# Reading a nanobody interface on a response regulator

The starting design is a 118-residue nanobody (VHH) that sets all three CDR loops against a patch of strands and connecting loops on its target, a two-component response regulator from Bifidobacterium longum. Every structure and outcome here comes from computation rather than measurement.

Target sequence: MSGLDLGADDYLTKPFAYPELLARIRALQRRSVTSNATAAVLTRGDITLDSTRRLVFRDHGRTLVKLTPKEYGILLELMRAEGGYVTAHELYDAVWDEPTATDPTDVIKTTIYSLRRKLADREAIVSTRGEGYRLQ

Starting binder sequence: EVQLVESGGGLVQPGGSLRLSCTASGMTDPIISMGWYRQAPGNQRELAATITFIGYTTYADSVKGRFTISRDKNTVYLQMNSLKPEDTAVYYCHLRVVLPTYTTADYWGQGTQVTVSS

A model of the two together, with the target as the first chain:
């Protein structure tokens, strides 16, 4: 049994498992706390992300990187994971507004490729089969 | 509109110290970085030191260990110790900001002369 998102926009439709619902609520709460003043400027390696202004820099804040909304959204999710893996499906669900009728793996791979080029560091985003993507 | 006012230059003997300061005013855009570039006669303007809005500093190899950059809001400082004749140059304050168009703009001060001579 898999859970579905629910109206007020975040609860699952029945039937669903309560542990899964609670995990989703906790994830949303973590993202809300992370988006507060402490998380307004995120840094990892030489990447800096200003979530208030939606600005991204490389070279420790020296070089502005112009990203598309989708590239920015993916980078933000990877930054929030603090080096943890995020799957292609999780990235798609967090960043795209509509569900996909097909496997989102290809669109995520394409967006990651573009993001790596714009960050000017092929090693910045690590991909591992079965695990997804993470910032190094 | 945007103005950069430098101070602290002058004549000093080798081994001496100077402290440059630069205050930026008239800004409406977020600061990316502030710093100091220098230009000796006949040379191109070159980086001496920069500091980003997150506090990350970068120094030219020729000044590492002798120069220290710091920033307090819209004012950037350069502490120059153990000065050498090759440090003689006009020192220019530099400001980089991000524009609403998601591009950058650079502003420069008029420069302050530093002369290191015995």
């Amino acid at each position: 049994m898999s859970g579905l998102d629910l109206g007020a926009d975040d609860y699952l439709t029945k039937p669903f498992a309560y542990p899964e619902l609670l995990a989703r609520i906790r994830a949303l709460q973590r993202r809300s706390v992370t988006s507060n003043a402490t998380a307004a400027v995120l840094t990892r390696g030489d990447i800096t992300l200003d979530s208030t202004r939606r600005l991204v820099f490389r070279d420790h804040g020296r070089t502005l990187v112009k990203l598309t909304p989708k590239e920015y959204g993916i980078l933000l999710e990877l930054m929030r994971a603090e080096g943890g893996y995020v799957t292609a499906h999780e990235l798609y669900d967090a960043v795209w507004d509509e569900p996909t009728a097909t496997d989102p793996t290809d669109v995520i791979k394409t967006t990651i490729y573009s993001l790596r080029r714009k960050l000017a560091d092929r090693e910045a985003i690590v991909s591992t089969r079965g695990e997804g993507y993470r910032l190094q | 509109e945007v103005q950069l006012v430098e101070s602290g230059g002058g004549l000093v003997q080798p081994g001496g110290s100077l402290r440059l300061s630069c205050t930026a005013s008239g800004m409406t855009d977020p600061i990316i970085s502030m710093g100091w570039y220098r230009q000796a006669p006949g040379n191109q303007r070159e980086l001496a030191a920069t500091i980003t809005f997150i506090g990350y500093t970068t120094y030219a190899d020729s000044v590492k260990g002798r120069f220290t950059i710091s920033r307090d809001k819209n004012t950037v400082y350069l502490q120059m110790n153990s000065l050498k004749p090759e440090d003689t140059a006009v020192y220019y304050c530099h400001l980089r900001v991000v524009l609403p168009t998601y591009t950058t703009a650079d502003y420069w001060g008029q420069g302050t002369q530093v002369t290191v001579s015995s």

Numbering runs sequentially along each chain, not by an antibody scheme. In the binder's CDR1, Pro30 rests against target Arg53, and Ile32 against target Phe57 and Arg62.

CDR2 gathers around the target's His60–Gly61–Arg62 loop. Binder Thr52 hydrogen-bonds to the backbone of target His60 and touches the rest of that loop, while binder Thr58 hydrogen-bonds to target Arg62. The binder's Ile54 and Tyr56 both lean on target His60, and its Phe53 meets target Thr48 and Phe57.

In CDR3, Val98, Tyr102 and Thr104 together cover the target's Leu55, Leu64 and Lys66. This design is the first running best.

## 1. p.Tyr56Gln

Would the binder be predicted to bind better or worse after p.Tyr56Gln?

Far worse. In CDR2, Tyr56 lies against target His60, but with a flexible amide replacing the ring, the binder cannot be placed reliably on the target. That leaves no new contacts to explain the drop, and it does not establish that the ring itself is needed. The starting design remains the running best.

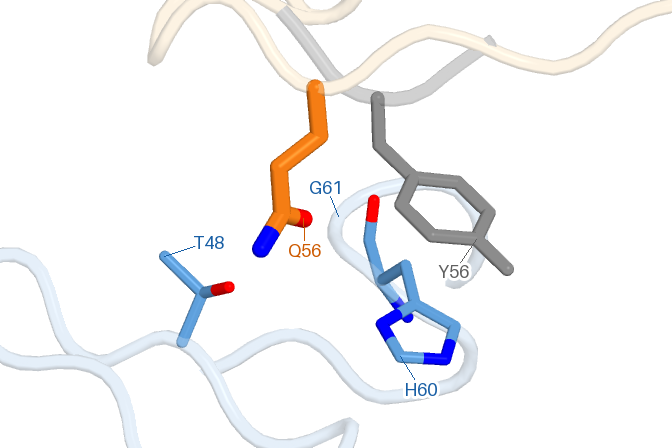
The p.Tyr56Gln change, with the old side chain in gray, the new one in orange, and target Thr48, His60 and Gly61 in blue. Only one of the repeated predictions is pictured each time, with dashes for its possible hydrogen bonds; the text counts only contacts that most of the models share.

## 2. p.Ile54Gln

What is the expected effect of p.Ile54Gln on affinity?

A large decrease. Ile54, also in CDR2, offers target His60 a branched hydrocarbon surface, whereas the glutamine mutant yields no dependable binding arrangement. A compact, nonpolar side chain may help seat this loop, though that is only an inference. Ile54 stays.

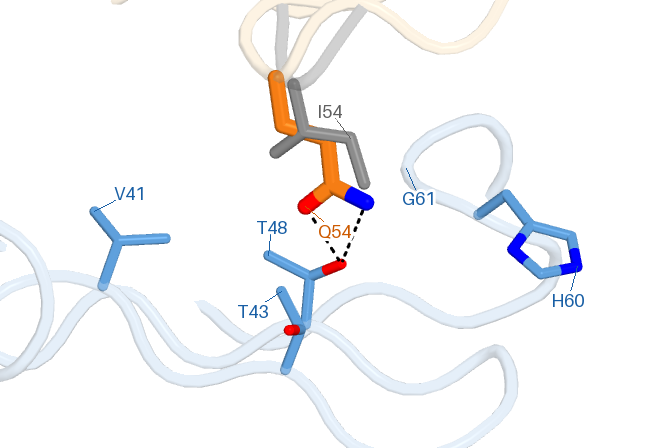
The p.Ile54Gln change, shown with target Val41, Thr43, Thr48, His60 and Gly61.

## 3. p.Pro30Tyr

Does p.Pro30Tyr compromise predicted binding relative to the running best?

No, it improves it. Pro30 in CDR1 touches only target Arg53. Tyrosine keeps that contact, extends across target Asp50, Leu55 and Phe57, and hydrogen-bonds to Asp50. It appears well matched to this mixed patch, with a ring to cover nonpolar surface and a hydroxyl suited to a carboxylate. This mutant becomes the running best.

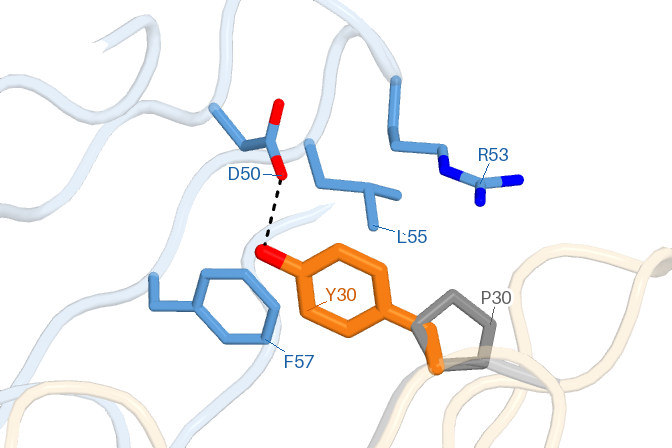
The p.Pro30Tyr change with target Asp50, Arg53, Leu55 and Phe57, the old binder overlaid on the new pose.

## 4. p.Tyr56Ser

Is p.Tyr56Ser tolerated without loss of predicted affinity?

Yes, with affinity modelled as about the same. In the running best, Tyr56 touches target His60 and Arg62. Serine gives up that packing and hydrogen-bonds to Arg62, which may compensate. The ring is therefore dispensable here, although the comparison with glutamine is imperfect because that mutant lacks the binder's Tyr30. With no gain, Tyr56 is retained.

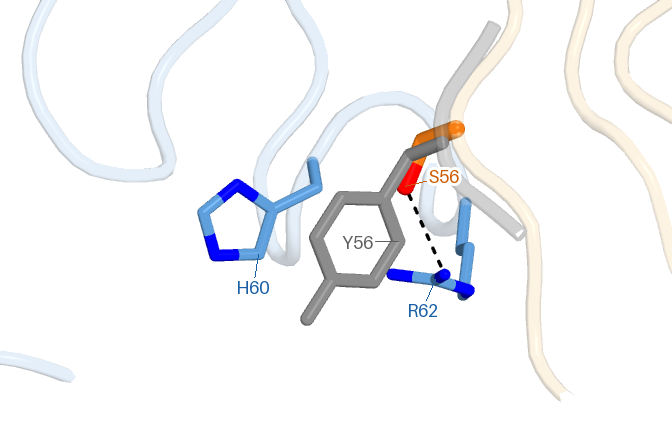
The p.Tyr56Ser change beside target His60 and Arg62.

## 5. p.Pro100Arg

Suppose the budget covers only mutants predicted to improve binding. Does p.Pro100Arg qualify?

It doesn't; predicted binding is flat. Neither proline nor arginine at this CDR3 position makes a lasting contact with the target. Added length and positive charge presumably offer little without a partner, and the change is not kept.

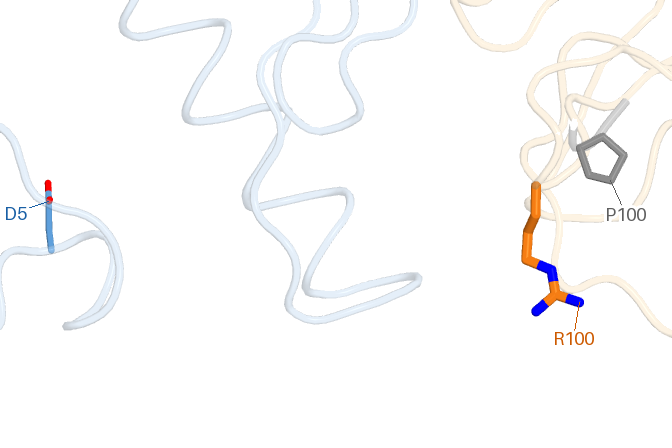
The p.Pro100Arg change, shown with target Asp5.

## 6. p.Tyr30Ala

Would modelled binding be better or worse after p.Tyr30Ala?

Worse. Alanine in this CDR1 position still touches target Arg53, but it loses the hydrogen bond to target Asp50 and the packing against Asp50, Leu55 and Phe57. Its reach resembles that of the original proline, suggesting that tyrosine helps through its own contacts, beyond any effect of removing proline. Tyr30 stays.

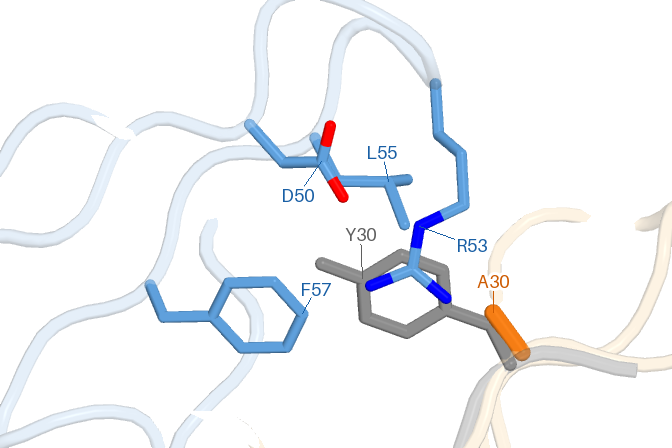
The p.Tyr30Ala change with target Asp50, Arg53, Leu55 and Phe57.

## 7. p.Thr58Ser

What shift in affinity is expected for p.Thr58Ser?

None to speak of. Both threonine and serine at this CDR2 position hydrogen-bond to target Arg62. Serine preserves the hydroxyl and drops a methyl group, so the methyl seems to contribute little. The running best keeps Thr58.

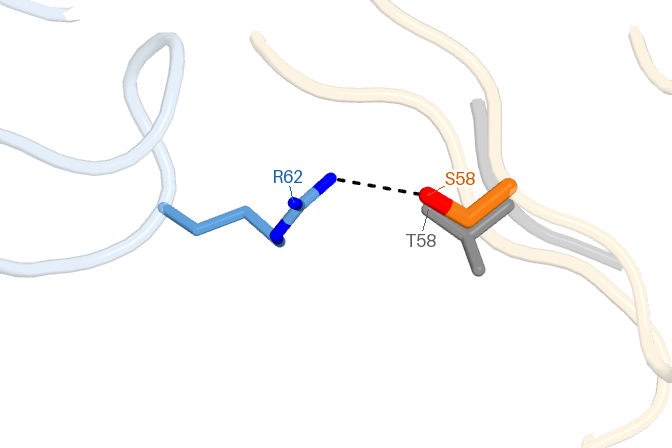
The p.Thr58Ser change beside target Arg62.

## 8. p.Ile54His

Is p.Ile54His predicted to compromise binding relative to the running best?

Yes, severely. Where isoleucine meets target His60, histidine lies against target Thr43 and Thr48, and the binder shifts. Binder Thr52 loses both its hydrogen bond to the target's His60 backbone and its contact with target Arg62, while binder Phe53 parts from target Gly61. The polar ring seems to find new neighbors at the expense of CDR2's hold on the target loop. Ile54 is retained.

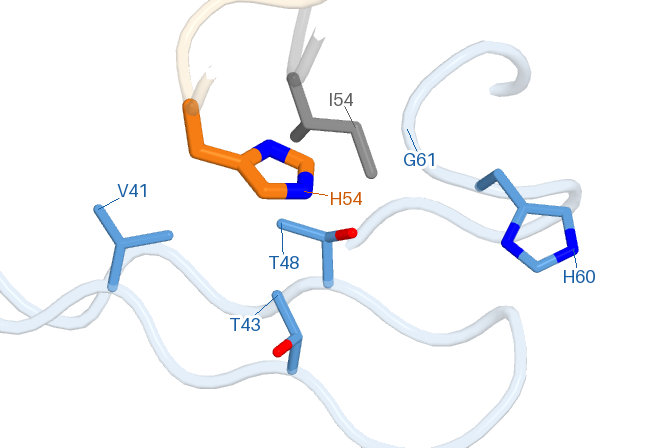
The p.Ile54His change with target Val41, Thr43, Thr48, His60 and Gly61.

## 9. p.Tyr56Phe

Can the binder take p.Tyr56Phe without losing computed affinity?

Yes, it comes out about level. Phenylalanine lies against target His60 and Arg62 just as tyrosine does, so the hydroxyl at this CDR2 position appears unnecessary. Removing it brings no advantage either, and the running best stands.

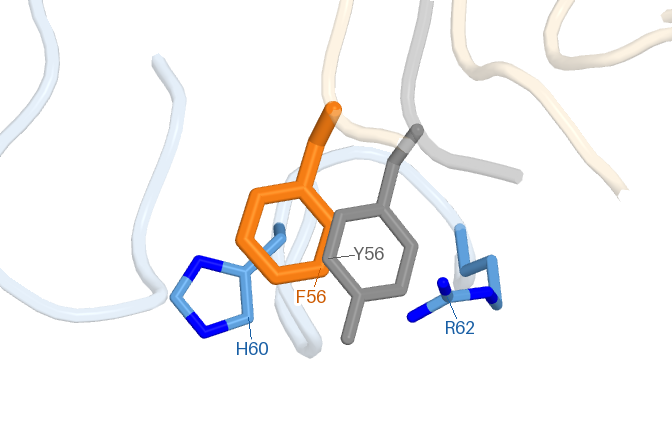
The p.Tyr56Phe change beside target His60 and Arg62.

## 10. p.Thr103His

If only predicted improvements earn a place, does p.Thr103His qualify?

No, expected binding is much the same. Thr103 in CDR3 only grazes target Leu64 and Lys66. Histidine hydrogen-bonds to that lysine, as does the backbone of binder Tyr102 in this mutant, but binder Val98 loses contact with target Leu55. The polar gains and the nonpolar loss may cancel. Thr103 stays.

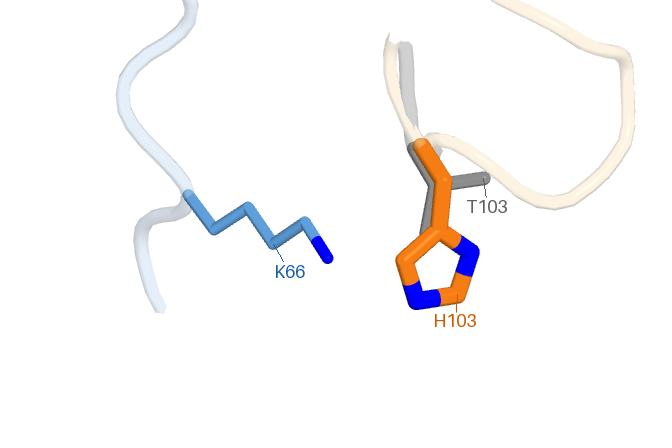
The p.Thr103His change beside target Lys66.

## 11. p.Thr104Met

Should better or worse binding be expected after p.Thr104Met?

Neither; it should be similar. Thr104 in CDR3 touches target Leu64, and the longer methionine reaches target Thr63 as well. The extra contact may be too modest to repay the cost of ordering a flexible side chain. The change is not carried forward.

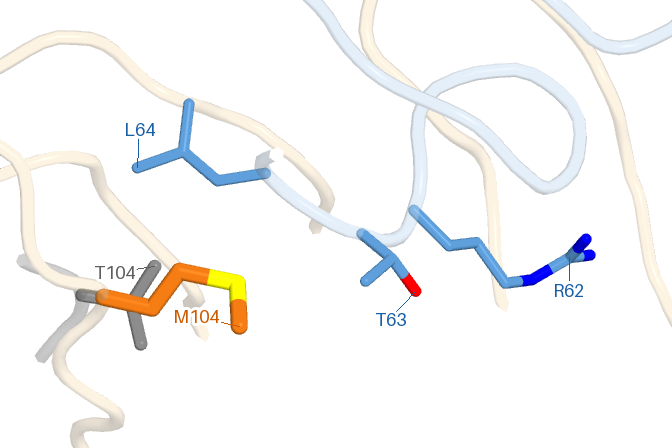
The p.Thr104Met change with target Arg62, Thr63 and Leu64.

## 12. p.Ile54Tyr

What is the expected effect on affinity for the p.Ile54Tyr mutant?

A decrease. In place of isoleucine's contact with target His60, tyrosine lies against target Val41, Thr48, Asp50 and Phe57 and hydrogen-bonds to target Asp50 and Arg53. The binder shifts: its Ile31 backbone hydrogen-bonds to target Arg53, its Phe53 touches that same arginine, and its Tyr102 meets target Lys66.

However, binder Tyr30 loses its hydrogen bond to target Asp50 and its contacts with target Leu55 and Phe57. The two tyrosines appear to compete for one patch, showing how a well-connected new side chain can accompany a poorer design overall. Ile54 stays.

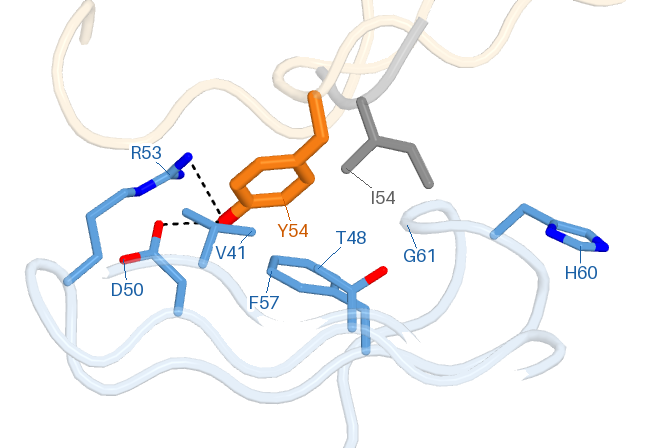
The p.Ile54Tyr change with target residues including Val41, Thr48, Asp50, Arg53, Phe57 and His60.

## 13. p.Ile54Asn

Does p.Ile54Asn compromise modelled binding relative to the running best?

Yes, it does. Asparagine trades isoleucine's contact with target His60 for a hydrogen bond to target Thr48, and binder Thr52 loses its bond to the target's His60 backbone. Since asparagine is no larger than isoleucine, excess bulk cannot be the whole problem at this position. Losing the branched, nonpolar surface is a more plausible common cause. The running best is unchanged.

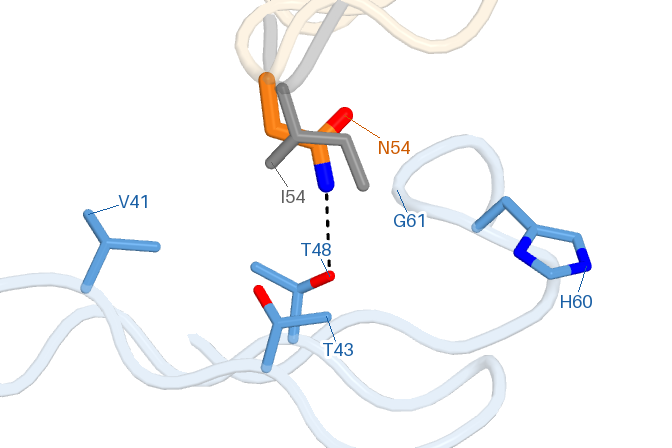
The p.Ile54Asn change with target Val41, Thr43, Thr48, His60 and Gly61.

## 14. p.Ile32Gln

Is p.Ile32Gln tolerated without loss of predicted affinity?

Yes, and predicted affinity even improves. Ile32 in CDR1 rests against target Phe57 and Arg62. Glutamine keeps the Phe57 contact and hydrogen-bonds to the backbone of target Gly61 and Arg62. Its methylene groups can supply packing while its amide reaches the main chain. This apparently outweighs the contacts lost between binder Phe53 and target Gly61, and between binder Tyr56 and target Arg62. The mutant, carrying both Tyr30 and Gln32, becomes the running best.

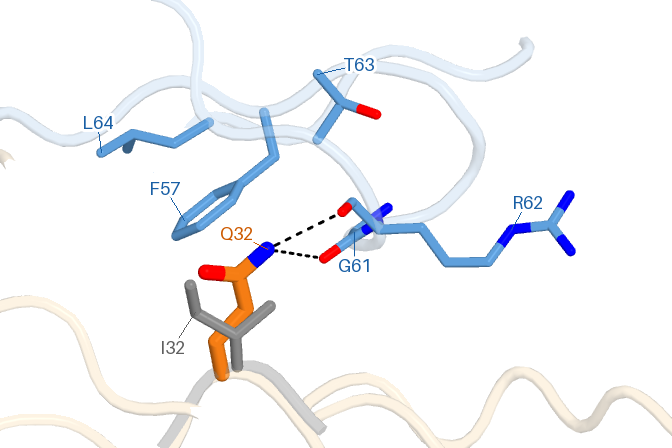
The p.Ile32Gln change with target Phe57, Gly61, Arg62, Thr63 and Leu64.

## 15. p.Tyr102Gly

On a budget reserved for predicted gains in binding, does p.Tyr102Gly qualify?

It doesn't; the prediction is essentially level. In the running best, Tyr102 of CDR3 hydrogen-bonds to the backbone of target Arg53 and lies against target Leu55. Glycine merely brushes target Leu64. The contacts do not explain why losing the whole side chain costs so little. Tyr102 is retained.

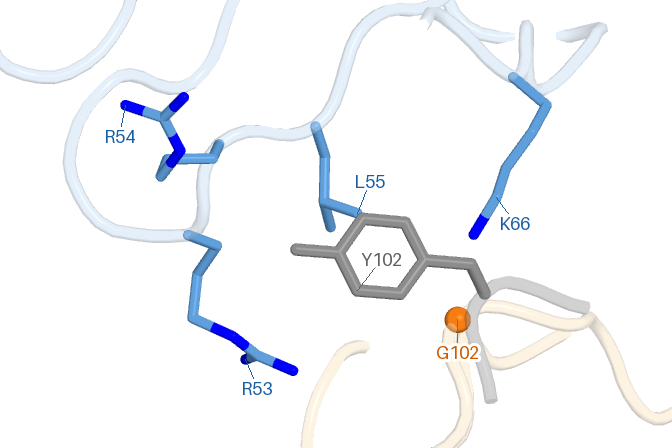
The p.Tyr102Gly change with target Arg53, Arg54, Leu55 and Lys66.

## 16. p.Gln32Ser

Would the binder be predicted to bind better or worse after p.Gln32Ser?

Neither; it should be about the same. Serine still touches target Phe57 but lacks glutamine's hydrogen bonds to the backbone of target Gly61 and Arg62. Binder Arg96 now bonds to that Arg62 backbone, binder Thr52 rests against target His60, and binder Phe53 regains target Gly61, while binder Val98 loses target Leu64. Other residues seem to take over the hold on the target loop. Gln32 stays.

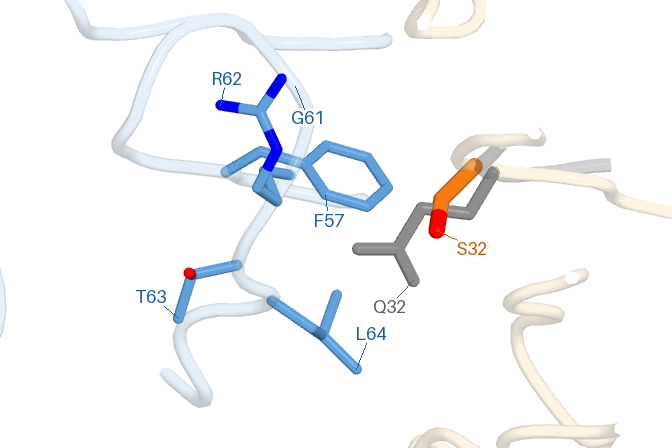
The p.Gln32Ser change with target Phe57, Gly61, Arg62, Thr63 and Leu64.

## What this target wants from a binder

The overall best design is p.Pro30Tyr/p.Ile32Gln. It is predicted to be far better than the starting design, with moderate confidence in its modelled interface.

Final binder sequence: EVQLVESGGGLVQPGGSLRLSCTASGMTDYIQSMGWYRQAPGNQRELAATITFIGYTTYADSVKGRFTISRDKNTVYLQMNSLKPEDTAVYYCHLRVVLPTYTTADYWGQGTQVTVSS

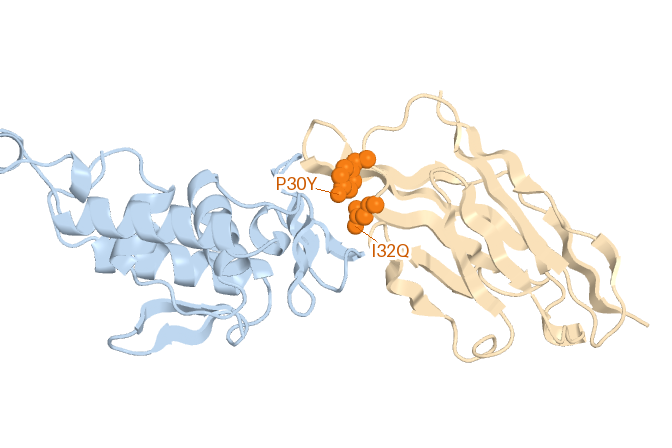
The whole final complex, with the target in pale blue, the binder in pale orange and the side chains that differ from the start as orange spheres.

In CDR1, the predictions favor tyrosine at binder position 30, where it covers target Arg53, Leu55 and Phe57 and hydrogen-bonds to target Asp50. At position 32 they favor a polar side chain that still touches target Phe57. Glutamine bonds directly to the target's Gly61–Arg62 backbone, and serine does about as well, apparently with help from other binder residues.

In CDR2, they favor keeping the nonpolar Ile54 against target His60, along with the hydrogen bond from binder Thr52 to that histidine's backbone. Binder position 58 accepts threonine or serine facing target Arg62, and position 56 accepts tyrosine, phenylalanine or serine. CDR3 looks more permissive, since the individual changes tried at positions 100, 102, 103 and 104 make little predicted difference.

The predictions disfavor proline or alanine at binder position 30, and glutamine, histidine, tyrosine or asparagine at position 54. Glutamine at position 56 also fares badly, at least in the starting design. Above all, they argue against new contacts that come at the price of displacing the binder's Tyr30 or loosening CDR2 from the target's His60 loop.